Q: A phenylalanine sits among isoleucines and a methionine on one helix of this target, a response regulator receiver from Desulfovibrionaceae.

The target sequence is: MRTLIVEDTLINQEFLRMIMSAWGECHVADCGERAVDVFAGALEVAPFDIVLMDVMLPGIDGLQTLERIRALEQSRGILPGDGIKAIITTALDEADRAAQLRDHGFAVSCLAKPVRQDAVERELRKFGLIG

The starting minibinder is: MSEEVRQYLAILKKLKDFLKKGKRRDAYNYLFDNQAKIDRLVKFGKISMASDRELVSVMLELKQ

Folding the sequences together gives this model.
Amino acid sequence: MRTLIVEDTLINQEFLRMIMSAWGECHVADCGERAVDVFAGALEVAPFDIVLMDVMLPGIDGLQTLERIRALEQSRGILPGDGIKAIITTALDEADRAAQLRDHGFAVSCLAKPVRQDAVERELRKFGLIG
Amino acid sequence: MSEEVRQYLAILKKLKDFLKKGKRRDAYNYLFDNQAKIDRLVKFGKISMASDRELVSVMLELKQ
Repeated sequence: MRTLIVEDTLINQEFLRMIMSAWGECHVADCGERAVDVFAGALEVAPFDIVLMDVMLPGIDGLQTLERIRALEQSRGILPGDGIKAIITTALDEADRAAQLRDHGFAVSCLAKPVRQDAVERELRKFGLIG
Repeated sequence: MSEEVRQYLAILKKLKDFLKKGKRRDAYNYLFDNQAKIDRLVKFGKISMASDRELVSVMLELKQ
């Protein structure tokens, strides 16, 4: 399983890397714009299976980043059910922004911080990425 | 010094104290118990990049 981690701070990058390394290689993008570039570049070589997306990013935020990723998938003929799986990570007071993702199909879920390995494992099983 | 910076430095000091005492499990648990607070302090408290690197160094030590 190949994971894209989108997180602007070294600390939070390392938190997520410590969790996700249980399931394969992790790649980090430190802002939304870079995440879109890294995602697009990987589509031709070795697509990511899942993205962990922090809502609070410099520049474009995590929700805007996911919207751009979905637009890129659509432009390549990738249907919503076939796109990258996404876990949006939020503070509890940001839950209303996450609700705006309801129309991106079943490939999106939200986890409140703190992000725990058992919660991530449940979402990965729901996506069918792990047994 | 802002209250956010004070809170962040207190967390870092306690993590280093656990490690100095050889209490690696306690340091790990404390780190993850404070994950949401650390994230908020870093994003809104304008914590310096140098302070971020100190905490990352602690996390790397915990991975050993």

How are its mutants judged?

A: Each is compared with the template, the best binder so far. Every structure and outcome here reflects a prediction model's view of the interface, with nothing measured in a lab.

Q: What happens when the binder changes phenylalanine 44 to serine and methionine 59 to glutamine?

A: The mutant ranks lower. In the template, Phe44 rests on the target's Met56, while Met59, on the binder's third helix, nestles among the target's Ile11, Glu14, Phe15 and Met18. The mutant cannot be placed reliably. Both changes trade greasy side chains for polar ones, so either could be responsible.

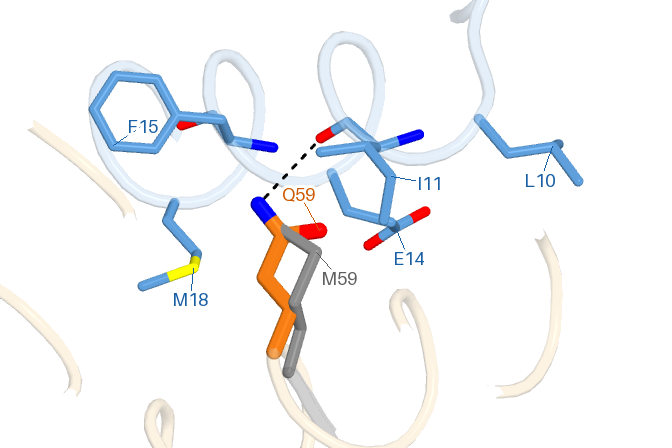
Methionine 59 to glutamine near the target's Ile11, Phe15 and Met18, with the old side chain gray, the new one orange and target residues blue. Here and below, any dashes link polar atoms that lie close in one sampled model; the description keeps to bonds found in a majority of the models.

Q: How about phenylalanine 32 to tyrosine with leucine 55 to histidine?

A: That pair is expected to hurt. Phe32, on the binder's second helix, covers the target's Phe15, Met18 and Ile19, and Leu55 meets the target's Ile11. The mutant's position is uncertain, but added polarity may suit these nonpolar partners poorly.

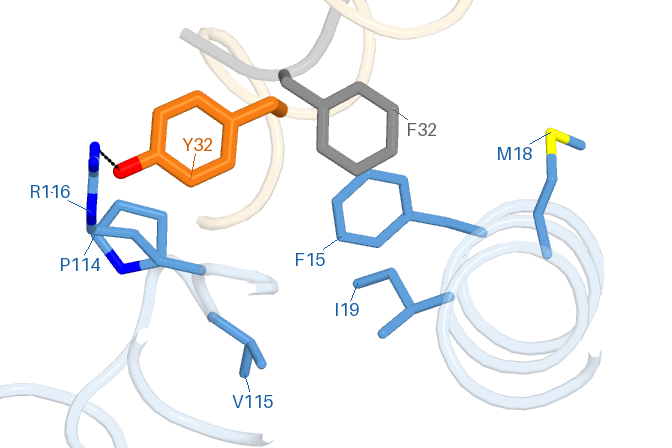
Phenylalanine 32 to tyrosine, with the target's Phe15, Met18 and Ile19.

Q: And arginine 40 to tyrosine?

A: It ranks about level, so the template stays. Arg40 only grazes the target's Asp93, and tyrosine finds no lasting partner, suggesting a peripheral position.

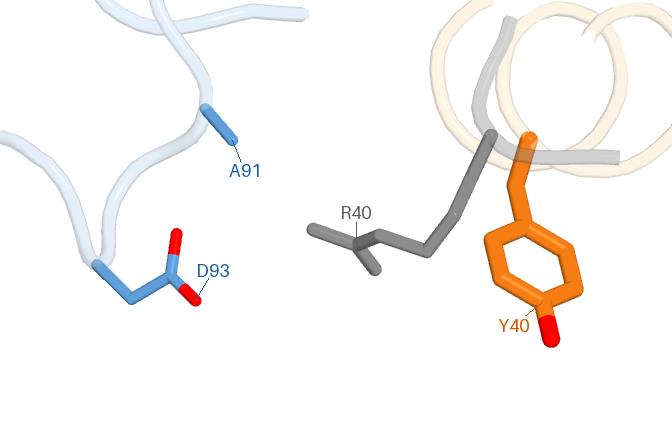
Arginine 40 to tyrosine, with the target's Ala91 and Asp93.

Q: What about tyrosine 28 to methionine plus isoleucine 38 to tryptophan?

A: This mutant ranks lower. On the second helix, Tyr28 leans on the target's Met18, and Ile38 brushes the target's Ile11 and Phe15. No dependable arrangement emerges afterward; losing one ring or accommodating a bulkier one could be the cost.

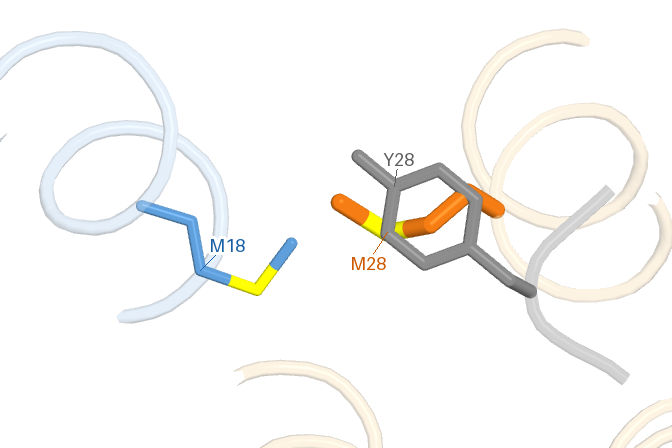
Tyrosine 28 to methionine, beside the target's Met18.

Q: How do aspartate 52 to glutamine and leucine 60 to lysine fare?

A: Together they rank far higher, and the mutant becomes the template. On the third helix, Gln52 keeps aspartate's contact with the target's Ile11, while Lys60 settles against the target's Glu14, which leucine hardly reaches. The binder's Val42 also gains Ile11, though Phe44 leaves the target's Met56. Removing a charge beside a greasy residue and adding a positive one near an acid could both contribute.

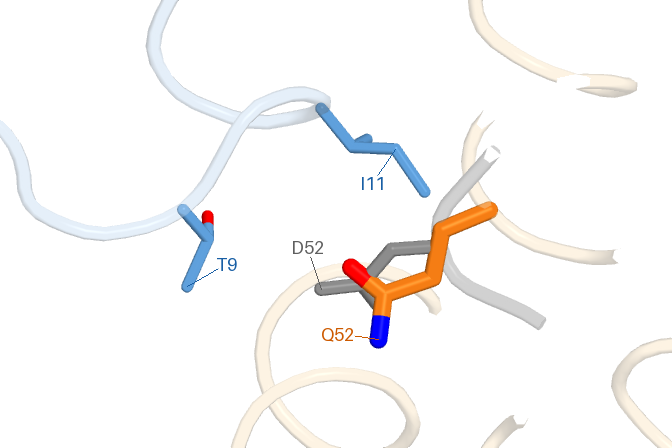
Aspartate 52 to glutamine, with the target's Thr9 and Ile11.

Q: What does aspartate 39 to histidine do?

A: The ranking hardly moves, and the change is not kept. From the second helix, either side chain hydrogen-bonds to the target's Asn12. Histidine also lies against the target's Lys113, without evident benefit.

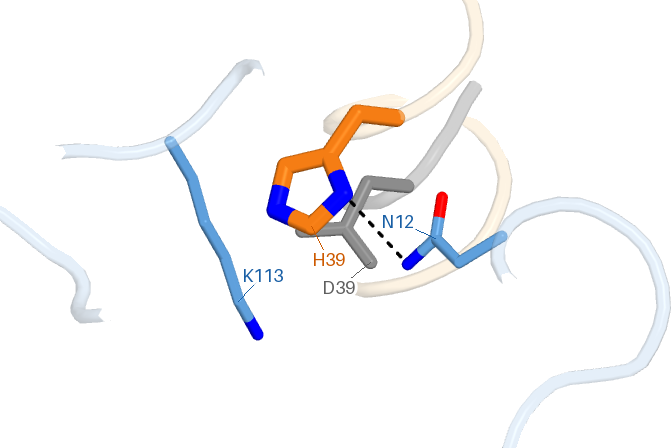
Aspartate 39 to histidine, with the target's Asn12 and Lys113.

Q: And leucine 62 to alanine?

A: It is expected to make little difference, so leucine stays. Leu62 only skims the target's Met18, so alanine presumably gives up little by falling out of reach. The binder's Lys63 trades a salt bridge with the target's Glu14 for a hydrogen bond to its Ser21.

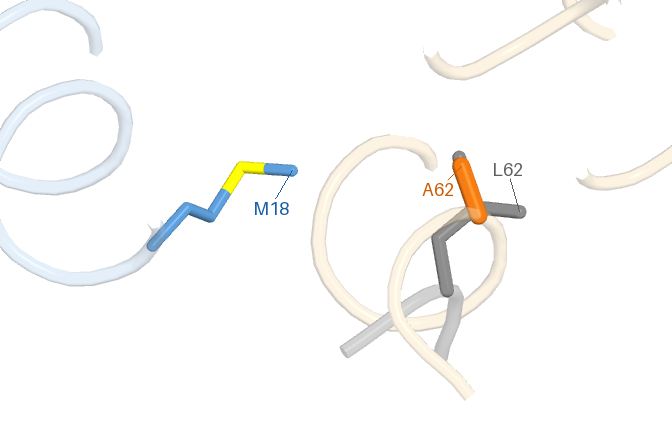
Leucine 62 to alanine, beside the target's Met18.

Q: What comes of phenylalanine 32 to leucine?

A: The mutant ranks far lower. Leucine keeps the target's Phe15 but loses its Met18 and Ile19, and the binder's Lys63 loses its salt bridge. Being hydrophobic is apparently not enough here; the ring's reach seems to matter.

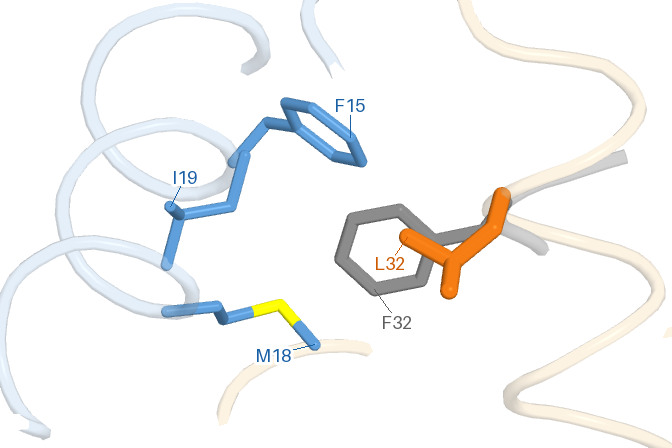
Phenylalanine 32 to leucine, with the target's Phe15, Met18 and Ile19.

Q: How about leucine 55 to methionine with leucine 62 to isoleucine?

A: These are expected to help, and both enter the template. Met55 sits against the target's Ile11 as leucine does, and Ile62 remains marginal. Elsewhere, the binder's Asp33 gains a salt bridge to the target's Arg116, and Lys43 a hydrogen bond to the target's Met56 backbone, while the binder's Val42 and Lys63 lose their links to Ile11 and Glu14. The contacts do not single out a cause.

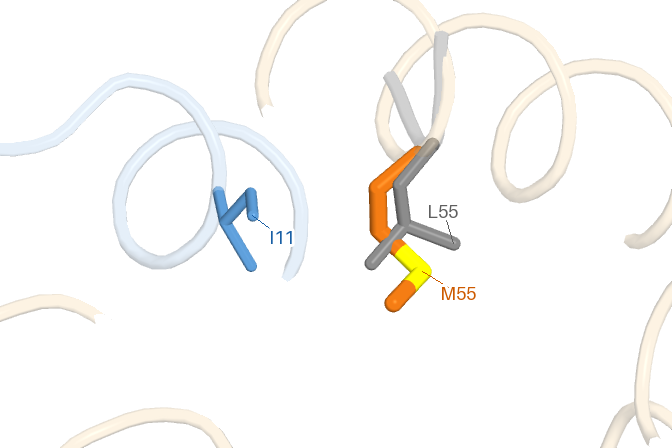
Leucine 55 to methionine, beside the target's Ile11.

Q: What about arginine 53 to valine and methionine 55 to valine?

A: That mutant ranks lower. Position 53 still grazes the target's Leu10, and position 55 still meets its Ile11, so the contacts explain little. Valine's branching generally suits helices poorly, which might matter at either position.

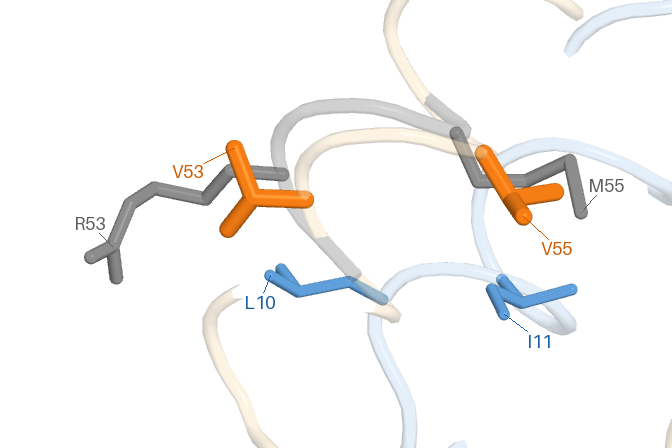
Methionine 55 to valine and arginine 53 to valine, with the target's Leu10 and Ile11.

Q: And tyrosine 28 to leucine with valine 56 to methionine?

A: The combination is expected to hurt. Leu28 retains only a trace of tyrosine's contact with the target's Met18, while the new methionine keeps valine's target partners, Leu10, Ile11 and Glu14. Surrounding contacts shift, and the binder's Asp33 loses its salt bridge. Thinner cover over Met18 is a possible cause, though neither change is isolated.

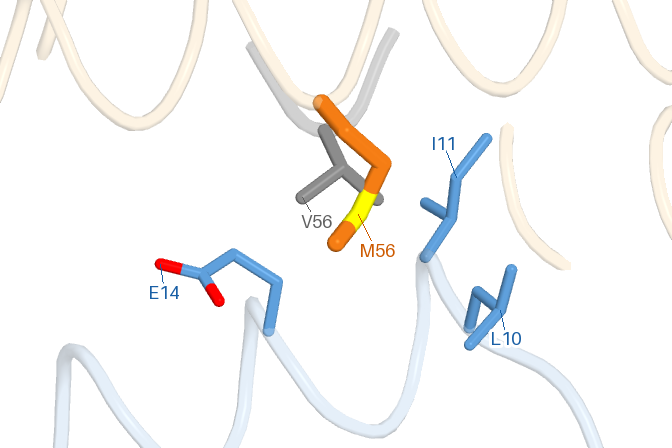
Valine 56 to methionine, with the target's Leu10, Ile11 and Glu14.

Q: How does phenylalanine 32 to aspartate fare?

A: It ranks far lower. Aspartate takes over the salt bridge to the target's Arg116 from the binder's Asp33, but abandons the target's Phe15, Met18 and Ile19. A relocated charge pair seems a poor substitute for that packing.

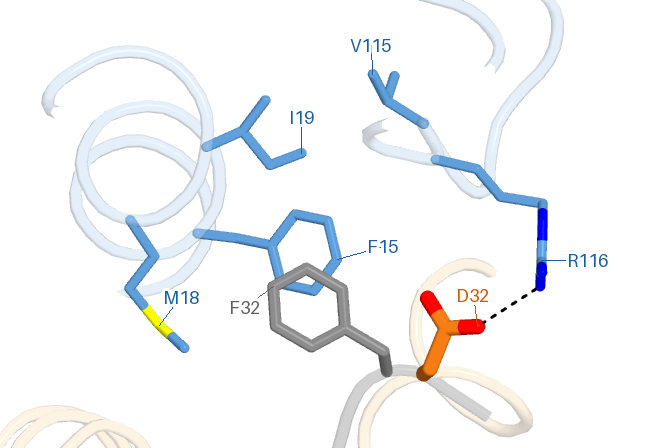
Phenylalanine 32 to aspartate, with the target's Phe15, Met18, Ile19 and Arg116.

Q: What of phenylalanine 32 to methionine plus arginine 53 to glycine?

A: Together they rank lower. Met32 reaches the target's Phe15 and Ile19 but misses Met18, and Gly53 loses a faint contact with the target's Leu10. Reduced packing, a helix loosened by glycine, or both could account for it.

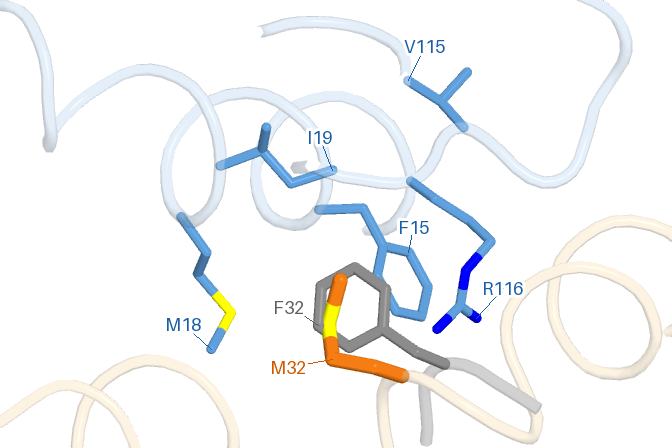
Phenylalanine 32 to methionine, with the target's Phe15, Met18 and Ile19.

Q: And phenylalanine 32 to asparagine with lysine 60 to asparagine?

A: This is expected to hurt a great deal, and the prediction settles on no clear placement. The changes remove both the ring over the target's hydrophobic patch and the positive charge near its Glu14, so their effects cannot be separated.

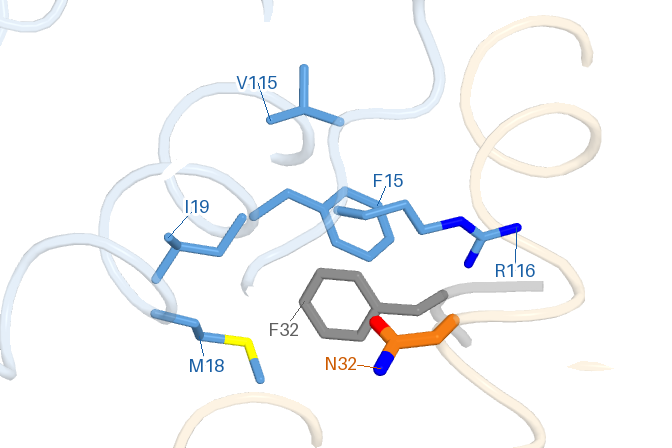
Phenylalanine 32 to asparagine, with the target's Phe15, Met18 and Ile19.

Q: What does methionine 59 to arginine do?

A: It ranks far lower, with no trustworthy fit to inspect. Although the target's Glu14 is nearby, methionine also lies among its Ile11, Phe15 and Met18, where burying a charge is probably costly.

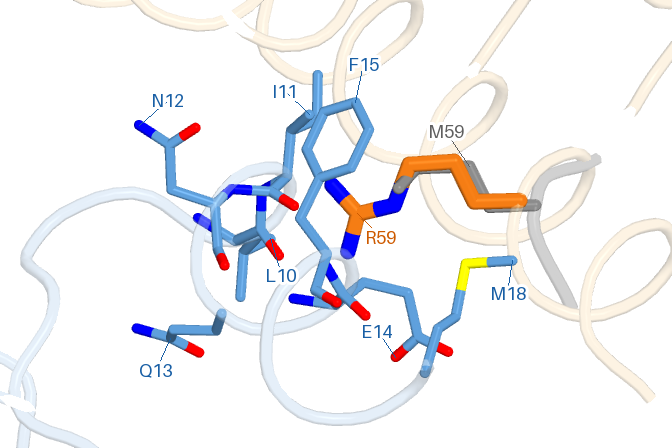
Methionine 59 to arginine, laid onto the template's pose, with the target's Ile11, Glu14, Phe15 and Met18.

Q: How about phenylalanine 32 to tyrosine with methionine 59 to glycine?

A: The mutant ranks far below the template. Tyr32 keeps the target's Phe15 but exchanges Met18 and Ile19 for its loop residues Pro114, Val115 and Arg116. Gly59 scarcely reaches the target's Ile11, and the binder's Tyr28 and Leu31 also leave Met18. The pair appears to uncover much of the hydrophobic patch.

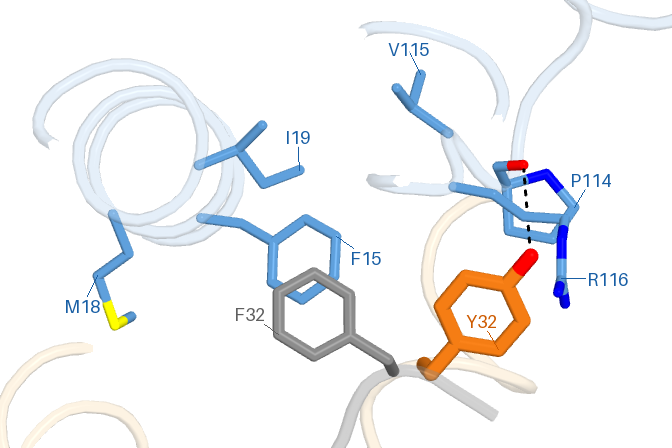
Phenylalanine 32 to tyrosine, with the target's Phe15, Met18, Pro114 and Arg116.

Q: And aspartate 39 to leucine?

A: It ranks higher and joins the template. Aspartate hydrogen-bonds to the target's Asn12 and forms a salt bridge with its Lys113; leucine instead lies against its Ile11, Asn12 and Phe15. The binder's Gln35 and Phe32 backbone gain hydrogen bonds to the target's Arg116, while the binder's Asp33 and Lys43 lose salt bridges. Broader nonpolar packing plausibly outweighs the lost charge pairs.

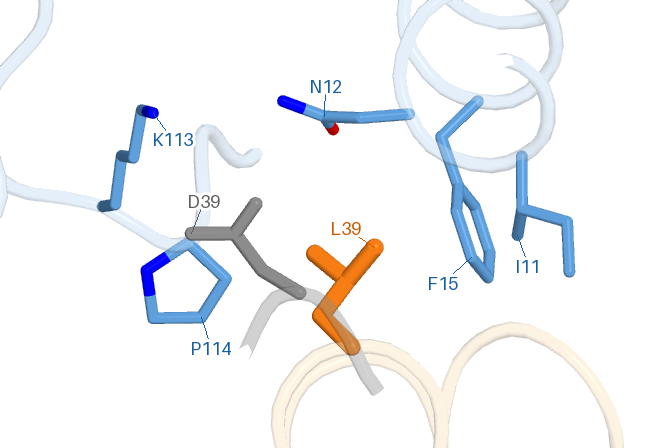
Aspartate 39 to leucine, with the target's Ile11, Asn12, Phe15 and Lys113.

Q: Which design comes out best overall?

A: That mutant, which ranks far above the start. It carries aspartate 39 to leucine, aspartate 52 to glutamine, leucine 55 to methionine, leucine 60 to lysine and leucine 62 to isoleucine.

Its sequence is: MSEEVRQYLAILKKLKDFLKKGKRRDAYNYLFDNQAKILRLVKFGKISMASQREMVSVMKEIKQ

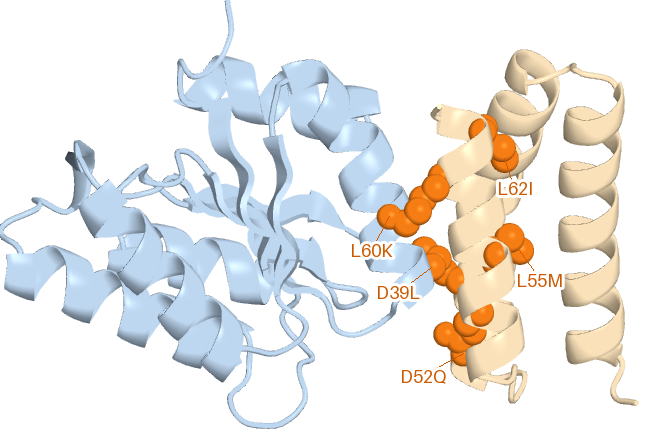
The final complex, with the target pale blue, the binder pale orange and side chains differing from the start as orange spheres.

Q: What does this target want from a binder?

A: The predictions favor broad hydrophobic cover over the target's Ile11, Phe15, Met18 and Ile19. The binder supplies it with a phenylalanine ring at 32, a flexible, uncharged methionine at 59 and leucine at 39, flanked by Tyr28, Leu31 and Val56. Its Gln35 adds hydrogen bonds to the target's loop at Val115 and Arg116.

They also favor neutral Gln52 with Lys60, which forms a salt bridge to the target's Glu14 in the final model, and Met55 with Ile62, though each is supported only as a pair. Binder positions 40 and 62 make little contact. What the predictions most clearly disfavor is a smaller or charged side chain at 32, or arginine at 59, even with an opposite charge nearby.